Q: The target is an acylphosphatase from Pseudomonadota, with this sequence: MADTGRDAETAVRIIVRGRVQGVGYRAFVLSQAQARGIAGWVRNRRNGDVEAVFAGPGGAVKALCEICREGPPYAAVEALDIIPADRQELSEVDMQDRFVLRPTL
The starting binder is this nanobody: QVQLVESGGGLVQAGGSLRLSCAASGYTSSINWMGWYRQAPGKERELVAGIFIDIDATYYADSVKGRFTISRDNAKNTVYLQMNSLKPEDTAVYYCAAYTRSNLDSPYWGQGTQVTVSS

The predicted pose of the binder on its target:
Amino acid sequence: MADTGRDAETAVRIIVRGRVQGVGYRAFVLSQAQARGIAGWVRNRRNGDVEAVFAGPGGAVKALCEICREGPPYAAVEALDIIPADRQELSEVDMQDRFVLRPTL
Amino acid sequence: QVQLVESGGGLVQAGGSLRLSCAASGYTSSINWMGWYRQAPGKERELVAGIFIDIDATYYADSVKGRFTISRDNAKNTVYLQMNSLKPEDTAVYYCAAYTRSNLDSPYWGQGTQVTVSS
Repeated sequence: MADTGRDAETAVRIIVRGRVQGVGYRAFVLSQAQARGIAGWVRNRRNGDVEAVFAGPGGAVKALCEICREGPPYAAVEALDIIPADRQELSEVDMQDRFVLRPTL
Repeated sequence: QVQLVESGGGLVQAGGSLRLSCAASGYTSSINWMGWYRQAPGKERELVAGIFIDIDATYYADSVKGRFTISRDNAKNTVYLQMNSLKPEDTAVYYCAAYTRSNLDSPYWGQGTQVTVSS
């Protein structure tokens, strides 16, 4: 069978606001993305937000976004925005379909 | 392969309402996101509201939360932007945009519709 999953992928950029830095949020996102086989990255922003890109099957991406609204126990997620990832953000996704941490911007 | 046509723009007094429509045609079954951007004179184009169809998620910019509502008519491949409690700061050209599953990094754009909010 042809691999149709690669042709019908979903890619999103998320922006998470609240008490989400210094509380294990990025490690949480990394673990959950890897468990779901989702490619992309997560990083802190200097303004206090967490930013990520998730690329993968739509159902898995949806599930990851839902769990990210909850976050780890010490996080307090006030908002999680889901928007299209642009070309530059997608180019930063690992060519081997891995999920990675990126430096703070 | 996807064409977008906006309508519903115009002149309205502050505090008023408008409803924008964006009708998609062509290979619309491949669309997984539709939304609205706006561009005011001298400013960059900004995302206002959007719907990810495949993951059933909506987005609103902070500046419009509680005032604007995006909705989709599944049967007509049309999205609407209901704009209530309009402010002069909402004055802009509003553009419909769509992403397809086969082209995640380059949206299709409409021609834009002018919204002008007078004090």
Where do they meet?

A: The site spans target strand residues E9 to V12 and D81 to I83, the P84 loop, and helix residues G58, K62, R87 and L90. All structures and binding outcomes here are computed, not measured. Numbering runs sequentially along each chain, and each design is compared with the parent, the best so far.

Q: What does D54L + D105A do to the nanobody?

A: In CDR2, D54 grazes target T10; in CDR3, D105 lies against target R87 and L90, forming a salt bridge with R87. The pair outperforms the start in silico and becomes the parent. L54 meets target A8, A105 still touches R87, and binder A57 gains target I82. The salt bridge appears dispensable, though neither swap can be credited alone.

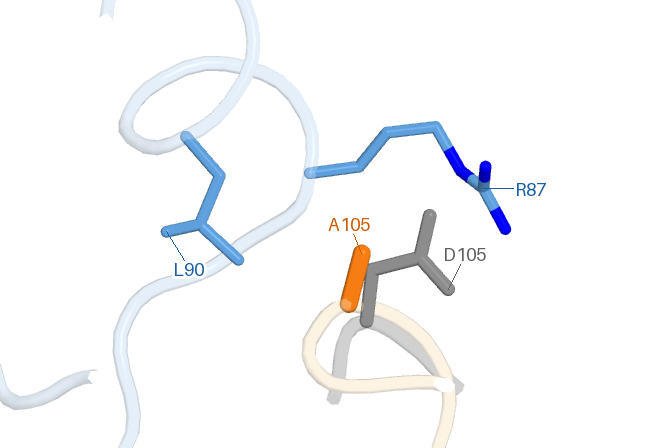
D105A beside target R87 and L90, with the old side chain gray, the new one orange and target residues blue. In every panel, a dashed line is a polar contact in that particular model; the text follows the consensus of the predictions, so the two can differ.

Q: And L54R + L104V?

A: L54 rests on target A8, while L104 in CDR3 brushes target E9, A11, A85 and L90. The swaps are predicted to impair binding severely, and no reliable pose emerges. The added charge, the shorter side chain or both could be responsible.

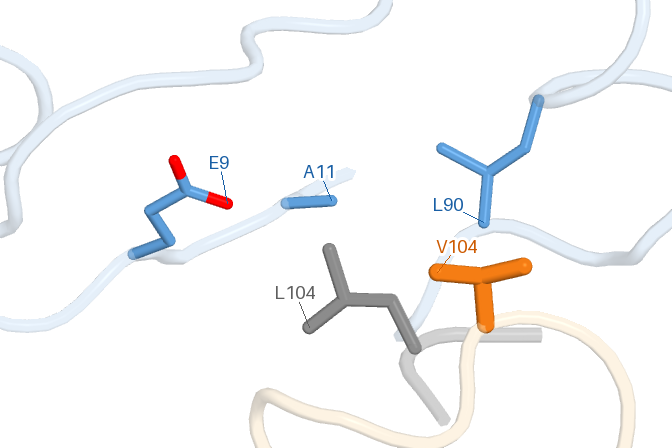
L104V near target E9, A11 and L90, with the variant laid onto the parent's pose.

Q: What about Y99L?

A: Y99 in CDR3 sits against target P84. The swap is computed to be favorable and is carried forward. L99 keeps that contact, and binder A105 now reaches target D86. A smaller, flexible hydrophobe may let the loop settle better around the proline.

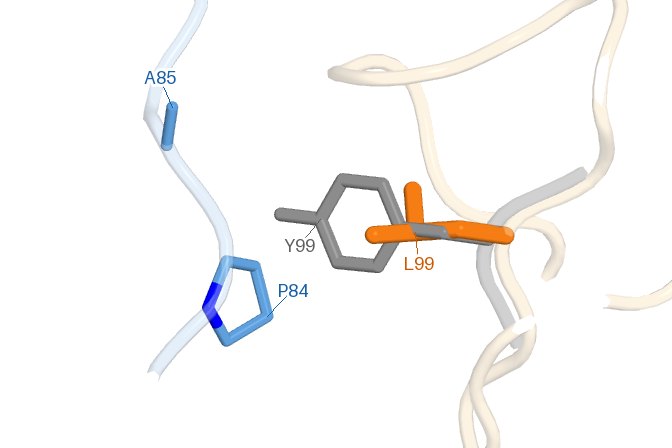
Y99L beside target P84 and A85.

Q: How does D56E + L99I fare?

A: D56 in CDR2 only skims target K62, and L99 touches target P84. Predicted binding is about unchanged, so the parent stays. The longer E56 forms a salt bridge with K62, I99 keeps P84, and binder R101 gains target E9. However, binder L104 and A105 lose target A11 and D86, respectively, so gains and losses may cancel.

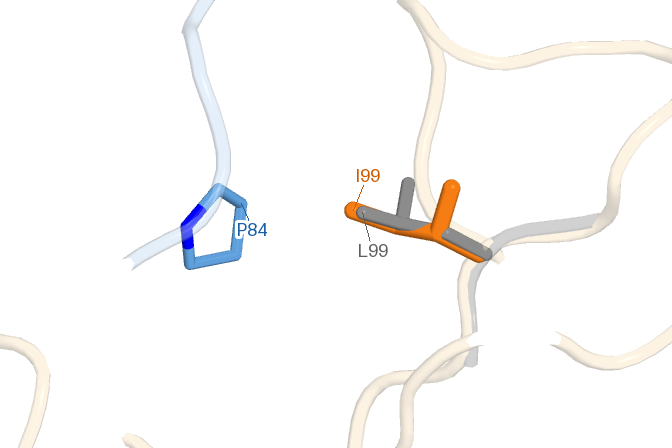
L99I beside target P84.

Q: What happens with A105K?

A: A105 nestles against target D86, R87 and L90. This design underperforms in silico. K105 forms a salt bridge with target D94 but gives up D86, and binder L104 loses target A11. A long, positive side chain next to R87 probably fits less well than a methyl group.

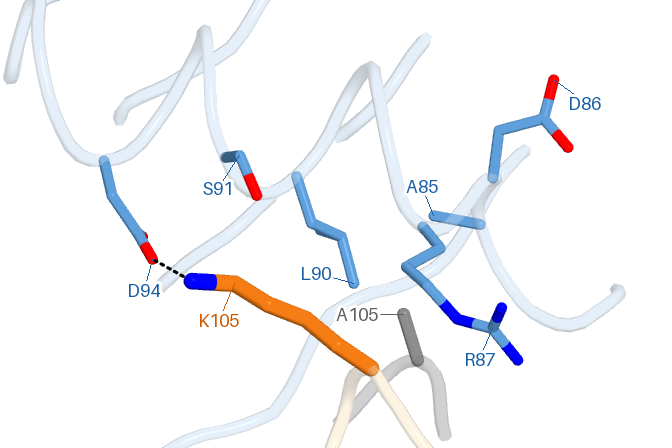
A105K among target D86, R87, L90 and D94.

Q: And Y27H, in CDR1?

A: Y27 has no lasting contact with the target. The swap is computed to be neutral. Histidine makes none either, which suggests this position lies outside the interface.

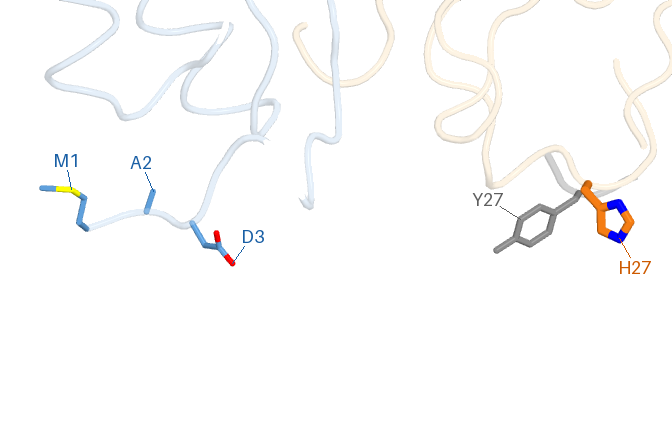
Y27H with target M1, A2 and D3.

Q: What does F52L do?

A: F52 in CDR2 lies against target V12, I82, I83 and P84. Leucine is computed to be strongly unfavorable, leaving no trustworthy pose. The broad ring likely covers this hydrophobic patch in a way the smaller leucine cannot.

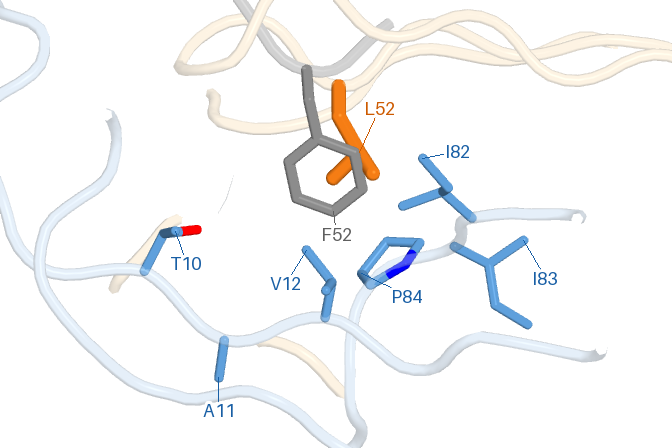
F52L by target V12, I82, I83 and P84.

Q: How about L104T?

A: In the current parent, L104 contacts target E9 and A11. The design underperforms by a wide margin in silico. T104 only grazes target A85 and L90, and binder A105 loses target D86. Threonine is probably too short and polar to fill the space against the strand.

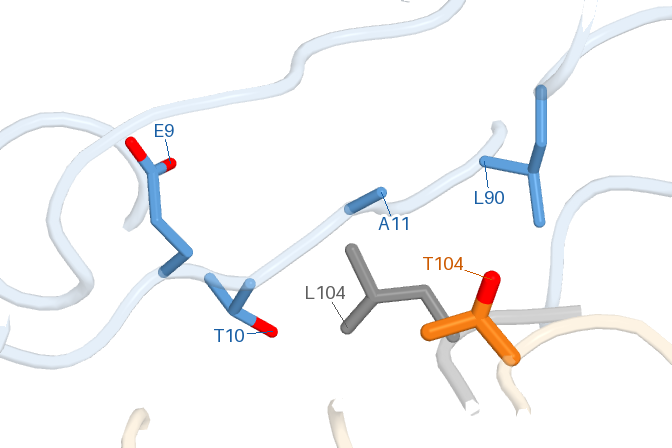
L104T near target E9, A11 and L90.

Q: And L99F?

A: L99 leans on target P84. Phenylalanine is predicted to impair binding. It still touches P84, while binder L104 and A105 lose target A11 and D86. The neutral design with I99 loses those too, so contacts alone don't explain this. With tyrosine also trailing leucine, an aromatic ring may simply be too bulky here.

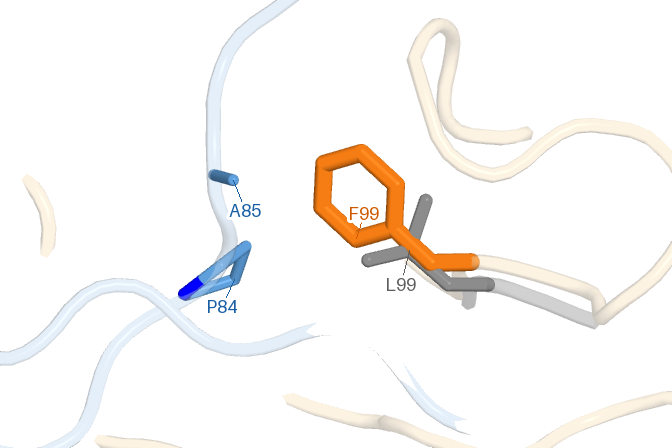
L99F beside target P84 and A85.

Q: What comes of N32I?

A: N32 in CDR1 hydrogen-bonds to the backbone of target E9. The design performs on a par with the parent in silico and is not kept. I32 rests on target T10 instead, perhaps trading the hydrogen bond for packing of similar worth.

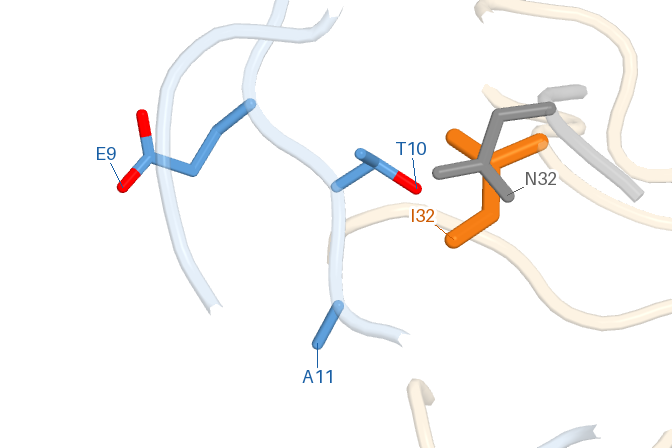
N32I alongside target E9, T10 and A11.

Q: What about L104K?

A: L104 lies on target E9 and A11. Lysine is computed to be unfavorable. It leaves both for a salt bridge with target D94; binder N103 gains target L90, but binder A105 loses target D86 and R87. The charge pair apparently cannot repay the lost packing.

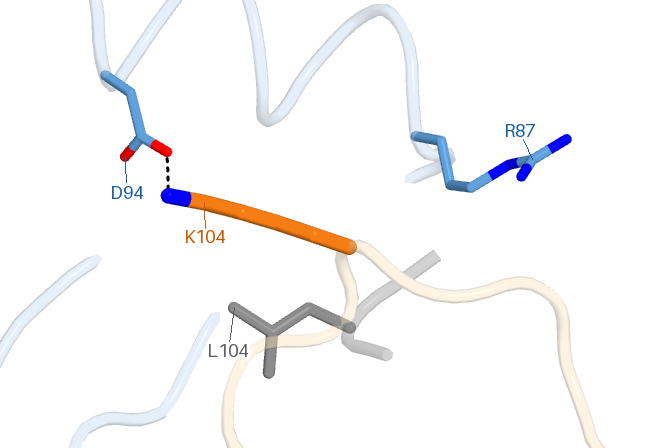
L104K with target R87 and D94, the parent laid onto the new pose.

Q: And I55E + A105E?

A: I55 in CDR2 touches target G58 and K62, and A105 touches target D86, R87 and L90. Together the swaps are predicted to impair binding greatly, and no dependable pose is found. Despite the positive target residues nearby, placing carboxylates at packed positions may cost too much, though their separate effects are unknown.

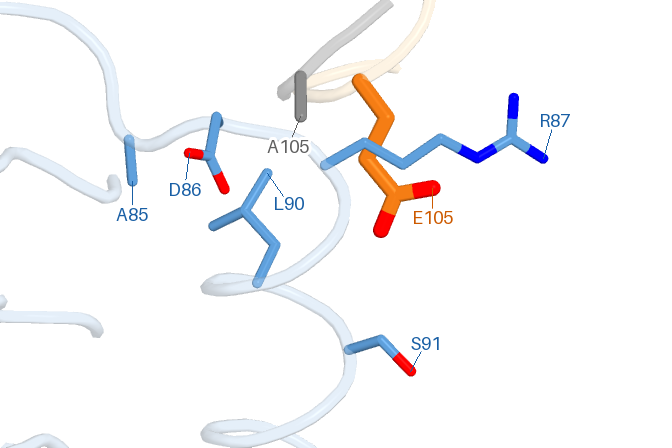
A105E near target D86, R87 and L90.

Q: How does Y27F + L54Q do?

A: Y27 makes no steady contact, and L54 touches target A8. Computed binding hardly moves, so the parent stands. Neither new residue holds a contact, suggesting that leucine's touch on A8 matters little.

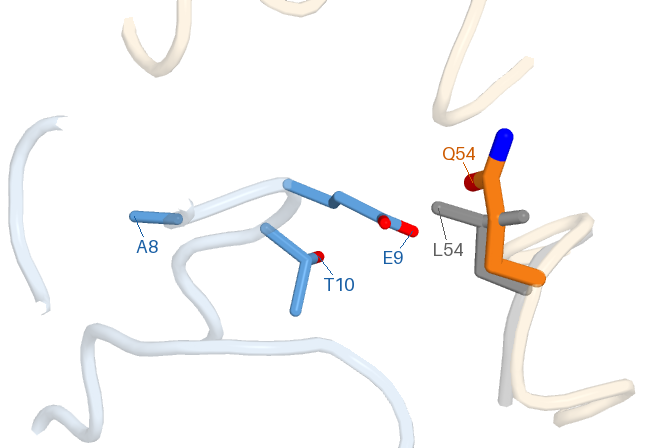
L54Q near target A8, E9 and T10.

Q: What happens with Y59T?

A: Y59 in CDR2 covers target D81 and I83. The swap is computed to be highly unfavorable. T59 touches target I82 and I83 but no longer D81. A short side chain likely cannot replace the ring's broad surface across this strand.

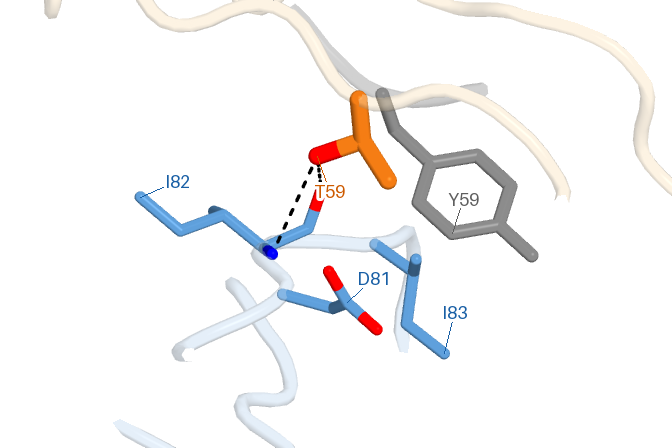
Y59T against target D81, I82 and I83.

Q: And L104W + S106N?

A: L104 meets target E9 and A11, while S106 hydrogen-bonds to target R87. The pair underperforms in silico. W104 spreads over target E9, T10, A11 and L90, but N106 only brushes R87 and binder A105 loses target D86. Crowding by tryptophan, the lost hydrogen bond or both may be the cause.

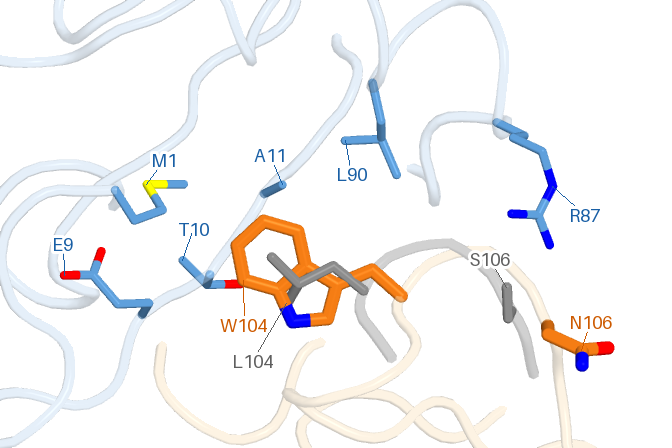
L104W + S106N with target E9, T10, A11, R87 and L90.

Q: What about N32Y + Y59I?

A: N32 bonds to the backbone of target E9, and Y59 lies over target D81 and I83. A large impairment of binding is predicted. Y32 meets target T10 and A11, while I59 keeps only I83. Binder I55 and R101 gain target I82 and E9, but binder L47 and L99 lose target I83 and P84. Given Y59T, losing the ring is a plausible cause, though N32Y may contribute.

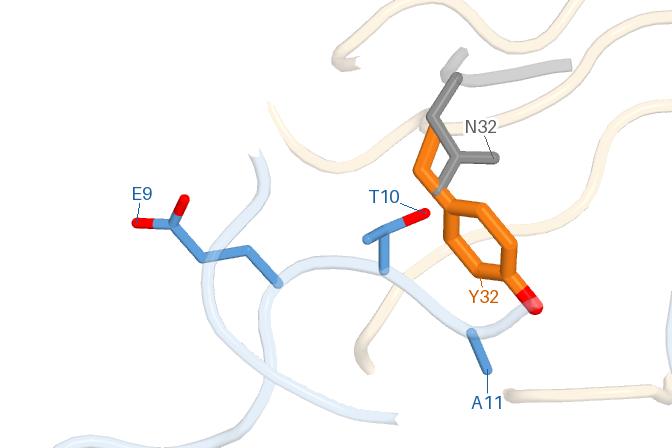
N32Y beside target E9, T10 and A11.

Q: Which design is best overall?

A: The one carrying D54L + Y99L + D105A, which far outperforms the start in silico and has a confidently predicted interface: QVQLVESGGGLVQAGGSLRLSCAASGYTSSINWMGWYRQAPGKERELVAGIFILIDATYYADSVKGRFTISRDNAKNTVYLQMNSLKPEDTAVYYCAALTRSNLASPYWGQGTQVTVSS

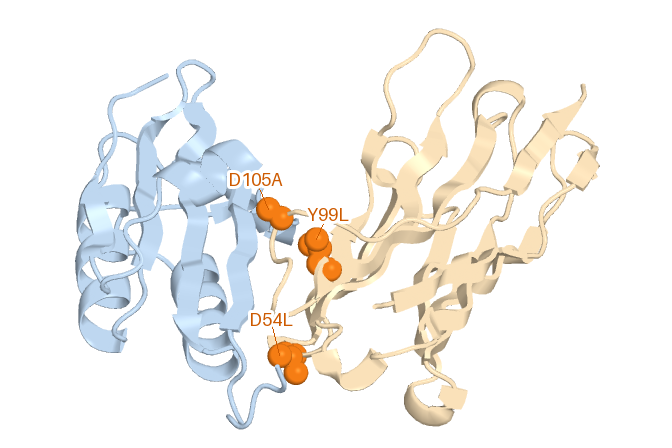
The final complex, with the target pale blue, the binder pale orange and side chains that differ from the start as orange spheres.

Q: What does this target want from a binder?

A: The predictions favor well-fitted hydrophobic packing around target V12 and D81 to P84. That means aromatic rings at binder F52 and Y59, and an aliphatic residue such as leucine at 99, with binder W33 and L47 also touching this patch. They favor leucine at binder 104 against target E9 and A11, and a small alanine at 105 beside target R87. Binder I55 and S106 seem worth keeping, though each changes only in a pair, while 27, 32, 54 and 56 tolerate some substitution.

They argue against shrinking 52, 59 or 104, placing a ring at 99, or giving up packing for charge. None of the new salt bridges comes with a predicted gain in binding.